The binder covers a mostly helical surface of an acyl carrier protein from an Alphaproteobacteria bacterium, where a patch of leucines and other nonpolar side chains is bordered by acidic residues.

Target sequence: MSKRRSRHSPGPEAIAKAVSEMLCRVCEQPAVALPGDLPLAEVPNIDSLRLLQAIALLEEQFSIEIEVVALERLQRVRDIVAIISDALPEE

The starting design is a minibinder of 91 residues: SEELEEAIEEALEWLDEQIRALFDLIEEYAPGNFELYREAQEDLFEIYRRFRRALRRAESEEELAEVLREMREALDEFLEAFLEAIEELAQ

A model of the two together, with the target as the first chain:
């Protein structure tokens, strides 16, 4: 008898998992958990287009729109997690 | 229909190829002007996410054809504006 169906408010761990999976997917790498401290430039097989693909797909997955200016500040995996978390509506 | 879904996937692949070629062009012709480089990348990402969404939302061959026409126009306008900006800097 579950009446709670909010899939629009995932927790930080769920967001981090989705980010890692998407980065691995667009980079054609095995799905593994990427450390939050990992620099994005060190994601195997990453390039500018693949990063933008991951961002666009994550926008679709979470039904959000990430400010383009925020993309300038992305340096590590956790930065993507933070931007998604900030773009999600409050519970 | 399977035919529509296949056409949409082909259009998405074409979009990815165009976006990659334009990113390469930006890197080739604007390395000495950080502001032009950043502005061009932001404009290109906006085009990418707009048309990726529009392609995935197409519900008919007629709608897909309209999206493709708009997409080609936007990419042509981007390229024209970028080349004009490069020419102004070269003077």
């Amino acid at each position: 008898m579950s009446k709670r169906r909010s899939r629009h408010s995932p927790g930080p761990e769920a967001i981090a998992k989705a980010v890692s999976e998407m980065l691995c997917r667009v980079c054609e790498q095995p799905a593994v958990a990427l450390p939050g401290d990992l620099p994005l430039a060190e994601v195997p097989n990453i390039d500018s287009l693949r990063l933008l693909q991951a961002i666009a797909l994550l926008e679709e997955q979470f039904s959000i729109e990430i400010e383009v200016v925020a993309l300038e500040r992305l340096q590590r995996v956790r930065d993507i997690v933070a931007i998604i978390s900030d773009a999600l509506p409050e519970e | 229909s399977e035919e529509l879904e296949e056409a949409i996937e082909e259009a998405l692949e074409w979009l990815d190829e165009q976006i990659r070629a334009l990113f390469d062009l930006i890197e080739e012709y604007a390395p000495g002007n950080f502001e032009l480089y950043r502005e061009a990348q932001e404009d290109l990402f906006e085009i990418y996410r707009r048309f990726r969404r529009a392609l995935r939302r197409a519900e008919s061959e007629e709608e897909l054809a309209e999206v493709l026409r708009e997409m080609r126009e936007a990419l042509d306008e981007f390229l024209e504006a970028f080349l004009e900006a490069i020419e102004e800097l070269a003077q």

Every structure and outcome described here is computed, and none rests on a binding measurement.

At the start, binder helix 1 places D16, I19, R20 and F23 along the target's stretch from D47 to Q53. Helix 2 sets F45 against target L52, V68 and L71, while its arginines reach target E59, E60, E65 and E72. Each step mutates the incumbent, the best design so far, and is judged against it.

The first step, R53K in helix 2, is predicted to be neutral. The arginine forms a salt bridge with target E59, whereas the lysine only grazes E60. Keeping a positive charge near this acidic edge may be enough to make up for the lost pairing. The starting design remains the incumbent.

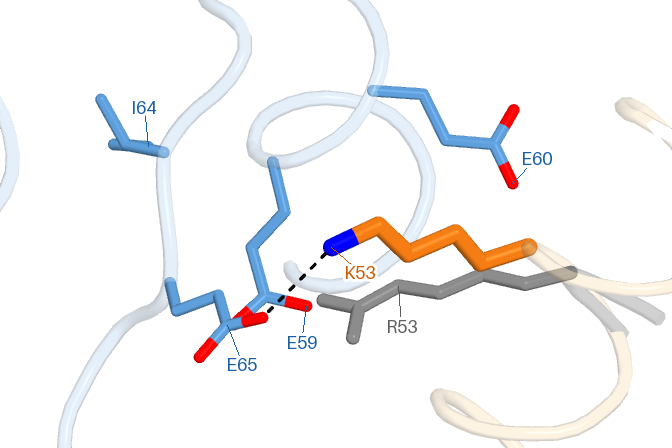
R53K beside target E59, E60 and E65, with the old side chain gray, the new one orange and target residues blue. Throughout, dashed lines are the polar contacts of just the one model drawn; only those that persist from model to model count as bonds in the text.

Next come R38M and E42Q, both in helix 2, and predicted affinity is much higher. M38 gives up the arginine's salt bridge to target E72 but still lies against that residue. Q42 keeps the contact with target V68 and replaces a like-charge approach to E72 with a hydrogen bond. Binder F45 also gains target A56, and R49 settles against target E65. Relief of repulsion is a plausible cause, although neither mutation is tested alone. Both are carried forward.

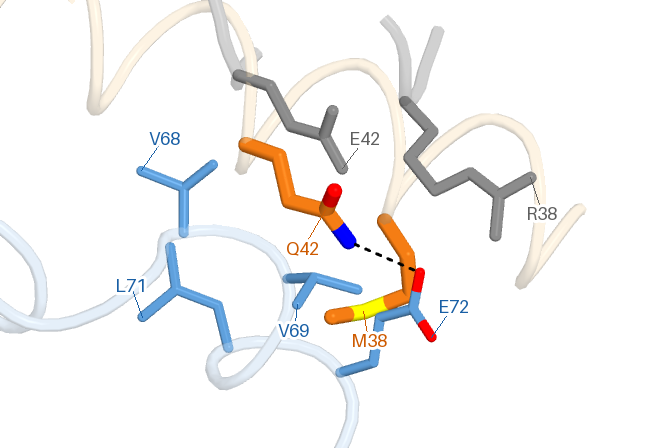
R38M and E42Q with target V68, V69, L71 and E72.

R49K, further along helix 2, is predicted to be deleterious. Lysine preserves the salt bridge to target E59 and the hydrogen bond to the I66 backbone, but loses E65, and binder F45 slips away from target A56. Arginine's broad guanidinium group probably spans these partners better than a single amine can. R49 stays.

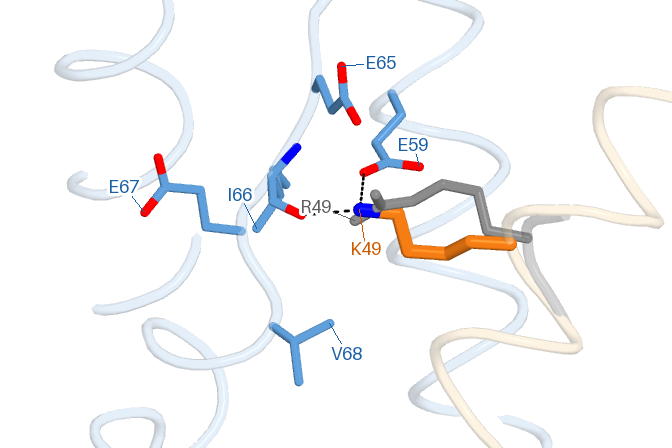
R49K near target E59, E65 and I66.

With Q42N, the modelled interaction gets weaker. Asparagine still meets target V68 and hydrogen bonds to E72, so the local contacts do not explain the drop. Elsewhere, binder F45 loses target A56 and R49 fits less closely against target E65, suggesting that the helix shifts to accommodate the shorter amide. The incumbent keeps glutamine.

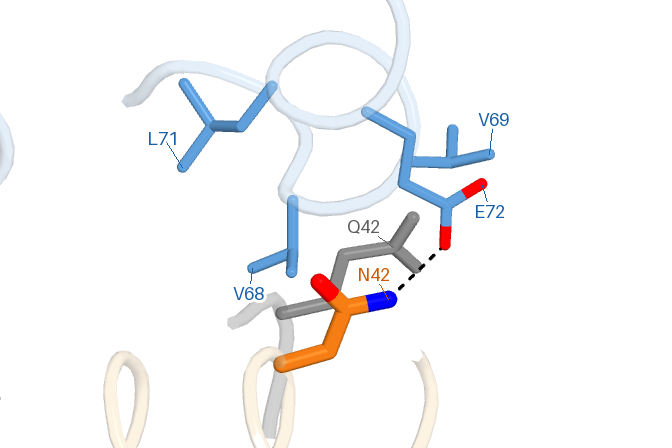
Q42N facing target V68 and E72.

Combining F23M in helix 1 with L44P in helix 2 is predicted to be very harmful. In the incumbent, F23 rests on target S48 and L52, while L44 has no consistent contact; the variant cannot be placed reliably on the target. A mid-helix proline could disrupt the segment that carries binder F45, but its effect cannot be separated from the methionine's. Both are dropped.

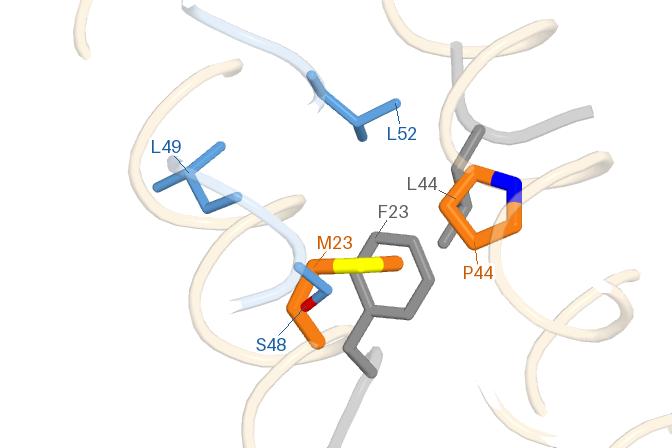
F23M and L44P with target S48, L49 and L52.

The next step pairs F23A with Q41H in helix 2, and predicted affinity is far lower. Alanine removes the ring that covers target S48 and L52, and histidine replaces a glutamine that lightly brushes target L52 and L71. No dependable bound structure emerges, so lost nonpolar contact is only a possible explanation, and either mutation may contribute. The incumbent stands.

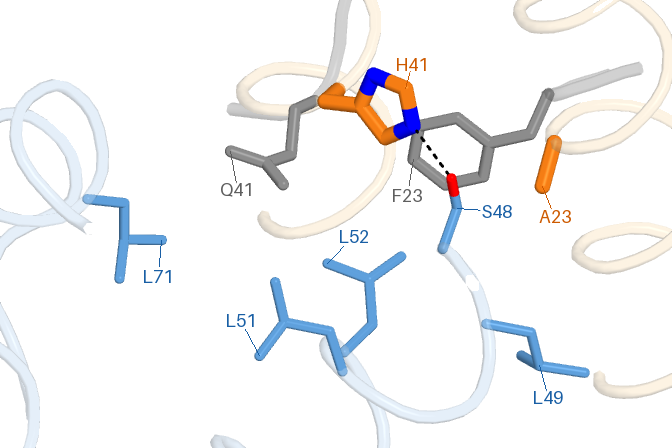
F23A and Q41H with target S48, L49, L52 and L71.

R53M makes the modelled interaction much weaker. In this incumbent, R53 forms salt bridges with target E59 and E65, and with methionine the binding mode becomes uncertain. Since lysine is tolerated in the starting design, the position appears to need positive charge more than it needs a long side chain. Arginine is retained.

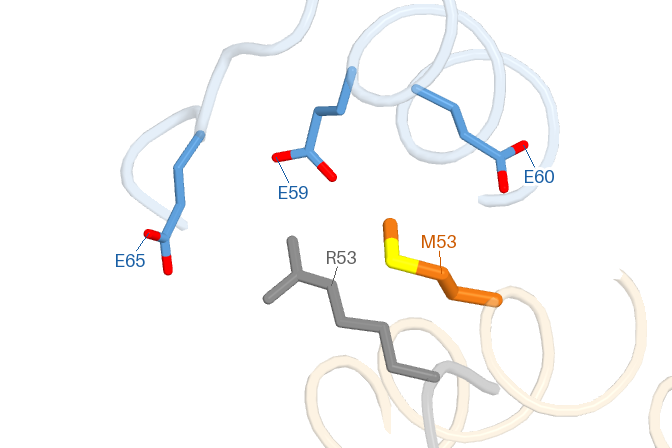
R53M opposite target E59, E60 and E65.

L44V is predicted to be harmful. Neither side chain makes a lasting contact with the target, so the interface offers no explanation. Valine branches at its beta carbon and favors helices less than leucine does, which may unsettle helix 2 or its fit within the binder. L44 stays.

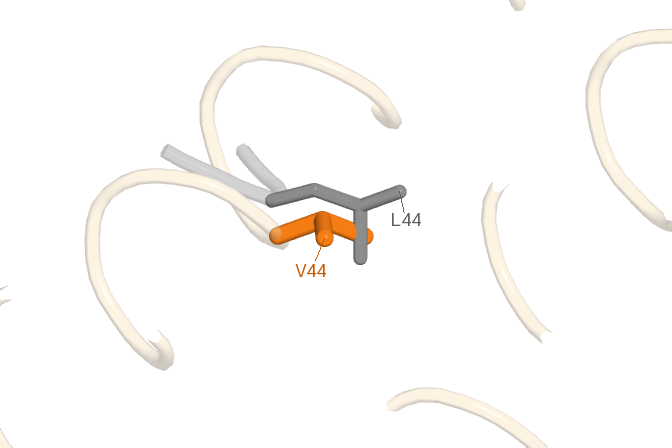
L44V on the binder, with no target residue close enough to draw.

With E27S in helix 1, predicted affinity is lower. The glutamate only just reaches target S48, and serine has no stable partner. So marginal a contact is a thin explanation, and serine's weaker preference for helices may also matter. The mutation is set aside.

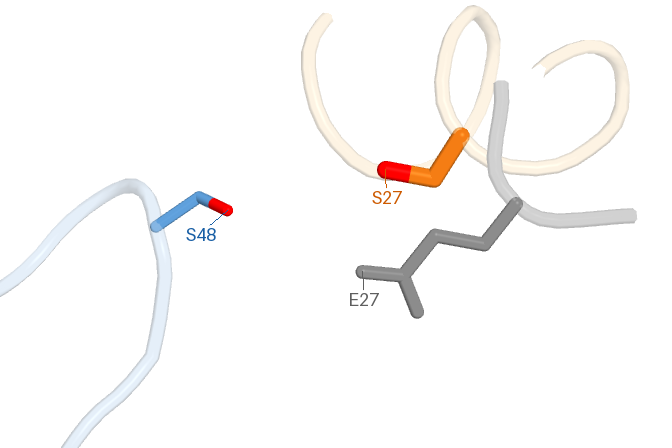
E27S beside target S48.

R56E, a charge reversal in helix 2, is predicted to be beneficial. R56 pairs with target E60 in the starting design but has no steady partner in the incumbent. The new glutamate sits near E60, which by itself should be unfavorable. However, binder R52 gains a hydrogen bond to the backbone of target A56, so E56 may act indirectly by positioning this arginine one turn away. The variant becomes the incumbent.

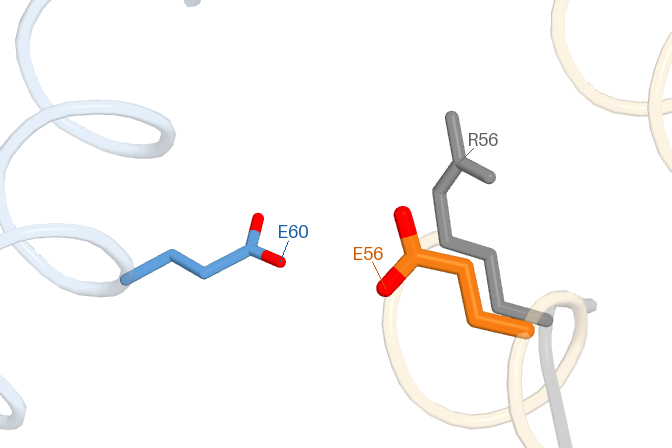
R56E beside target E60.

Together, E46S and R52N in helix 2 are predicted to be deleterious. Serine keeps only a trace of the glutamate's contact with target V68, and asparagine loses the arginine's salt bridge to target E60 and its hydrogen bond to the A56 backbone. Binder Y37 and Q41 also lose target S48 and L52, respectively, although Y48 gains target L49. Both replacements seem too short for their partners, and the cost cannot be assigned to either alone. Neither is kept.

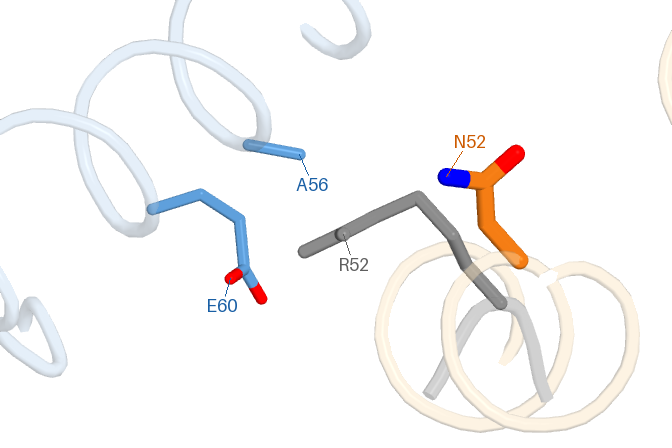
R52N with target A56 and E60.

F45Y, at the center of the interface, lowers predicted affinity sharply. The phenylalanine nestles among target L52, I55, A56, E59, V68 and L71, of which tyrosine retains only L52, V68 and L71. Binder Y48 trades target A56 for L52, and binder Y37 and Q41 lose contacts as well. The pocket probably has neither room nor a good hydrogen-bond partner for the added hydroxyl. F45 remains.

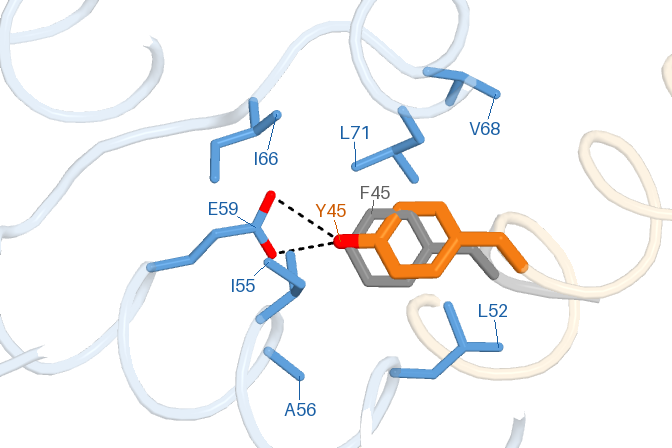
F45Y among target L52, I55, A56, V68 and L71.

When E27V and L44A are made together, the modelled interaction gets far weaker. The original residues make only glancing contacts, E27 with target S48 and L44 now with target L52, yet the variant has no trustworthy placement. A beta-branched residue in helix 1 and lost bulk in helix 2 could each disturb the binder's own structure. The pair is discarded.

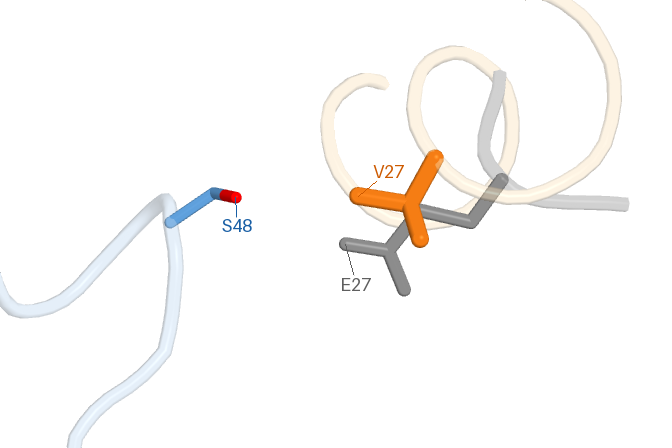
E27V near target S48, with the variant overlaid on the incumbent's pose.

R20E, a charge reversal in helix 1, is predicted to be strongly deleterious. The arginine forms a salt bridge with target D47 and lies along L49, though it is also close to the positive R50. Glutamate might be expected to suit R50, but the variant yields no convincing complex. Trading attraction to D47 for repulsion is a likely cause. R20 is kept.

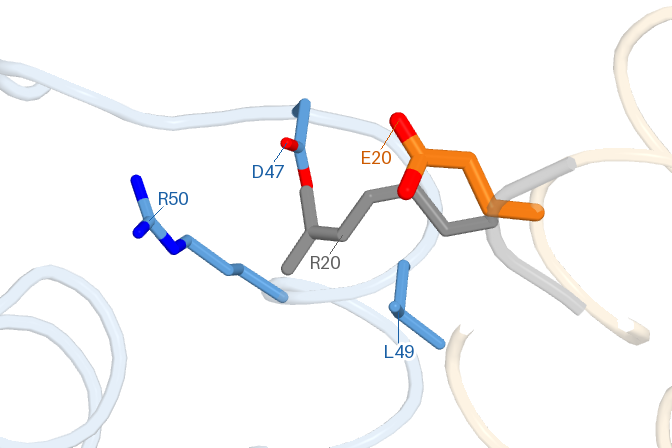
R20E with target D47, L49 and R50.

Y48S in helix 2 leaves predicted affinity much lower. The tyrosine lies across target Q53 and A56, and with serine the binder's position is unresolved. A small polar side chain presumably cannot cover the helical surface that the ring does. The incumbent is unchanged.

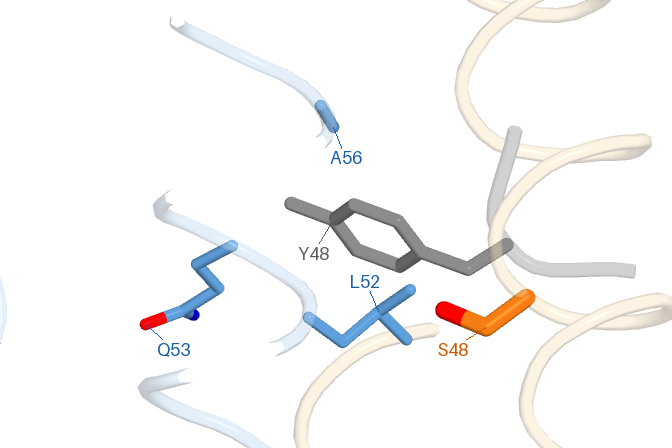
Y48S against target L52, Q53 and A56.

F23L is predicted to be helpful. Leucine maintains the contacts with target S48 and L52 and adds L49, while binder F45 now reaches target I66. Binder Y37 loses its hydrogen bond to target S48, and Q41 its contact with target L52. A more compact hydrophobic side chain may let the helices seat better on the nonpolar patch. F23L joins the incumbent.

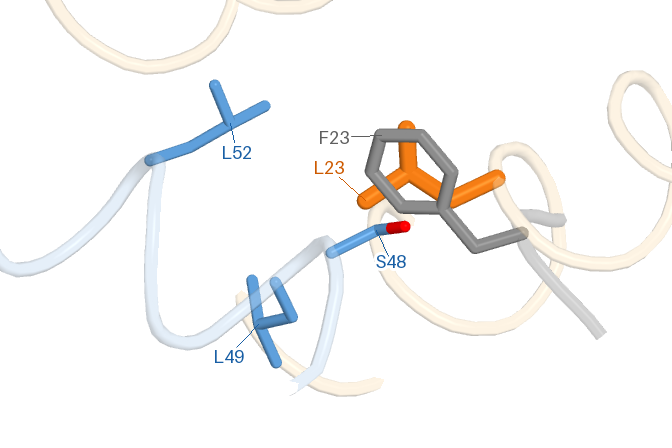
F23L with target S48, L49 and L52.

L23I, at the same position, makes the modelled interaction much weaker. Isoleucine holds on to target S48 and L49 but misses L52, and binder F45 loses target I66. The two residues are isomers, so shape is the likely issue: branching next to the backbone seems to put the bulk where it cannot meet L52. Leucine stays.

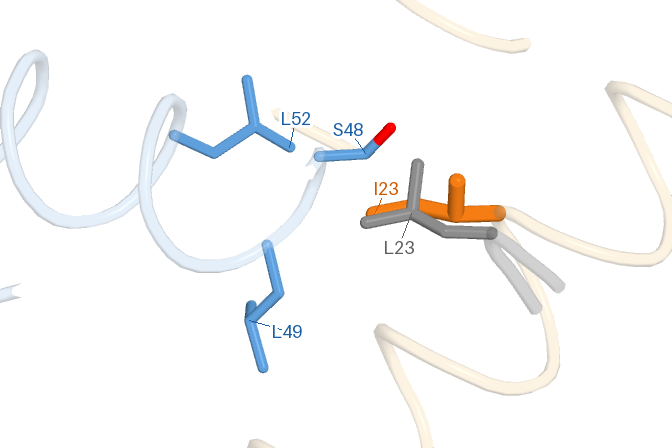
L23I with target S48, L49 and L52.

D16N in helix 1, made with R53M, is predicted to be very harmful. Asparagine reproduces the aspartate's contact with target L49 and its hydrogen bond to Q53. Methionine loses the salt bridges to target E59 and E65, while binder R49 lets go of E65 and F45 of target I66. The earlier result for R53M alone points to it as the main cause, though a cost from D16N is not excluded. Neither is adopted.

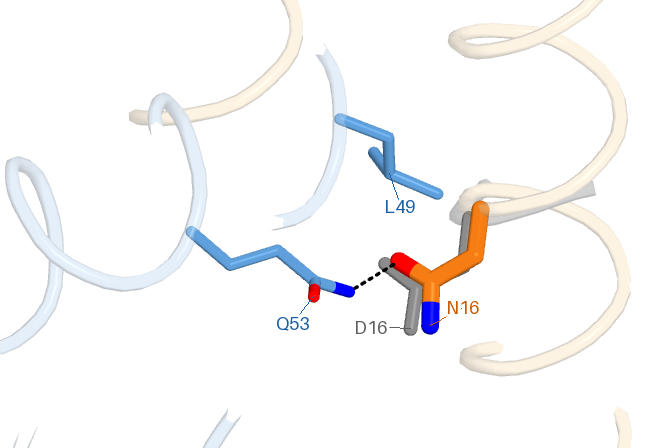
D16N beside target L49 and Q53.

The best design overall carries F23L, R38M, E42Q and R56E. Its interface is modelled with confidence, and its predicted affinity is much higher than that of the starting design.

Final sequence: SEELEEAIEEALEWLDEQIRALLDLIEEYAPGNFELYMEAQQDLFEIYRRFRRALERAESEEELAEVLREMREALDEFLEAFLEAIEELAQ

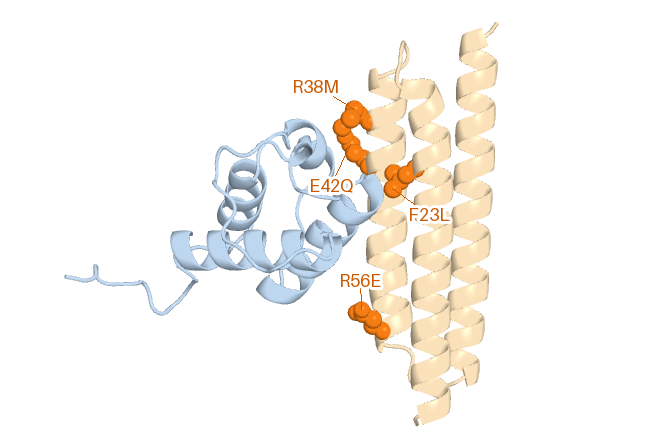
The final complex, with the target pale blue, the binder pale orange and the side chains changed by F23L, R38M, E42Q and R56E as orange spheres.

For this target, the predictions favor a closely fitted nonpolar center. That means phenylalanine at binder position 45, in the pocket lined by target L52, I55, A56, I66, V68 and L71; a large side chain such as tyrosine at 48, over target Q53 and A56; and leucine at 23, against target L49 and L52.

Around that center, they favor arginine at 49 and a positive charge at 53 for target E59 and E65. R52 facing target E60 and E46 against target V68 are supported only as a pair. Arginine is preferred to glutamate at 20, although the final model shows it on target L49 without the D47 salt bridge. More positive charge is not always favored: the uncharged combination of M38 and Q42 suits target E72, and glutamate outperforms arginine at 56.

The predictions argue against a hydroxyl on the ring at 45, isoleucine at 23, an uncharged methionine at 53, and shorter side chains at 27, 42, 48 and 49. They also favor keeping leucine at 44, since every variant that replaces it fares worse despite its minimal contact with the target.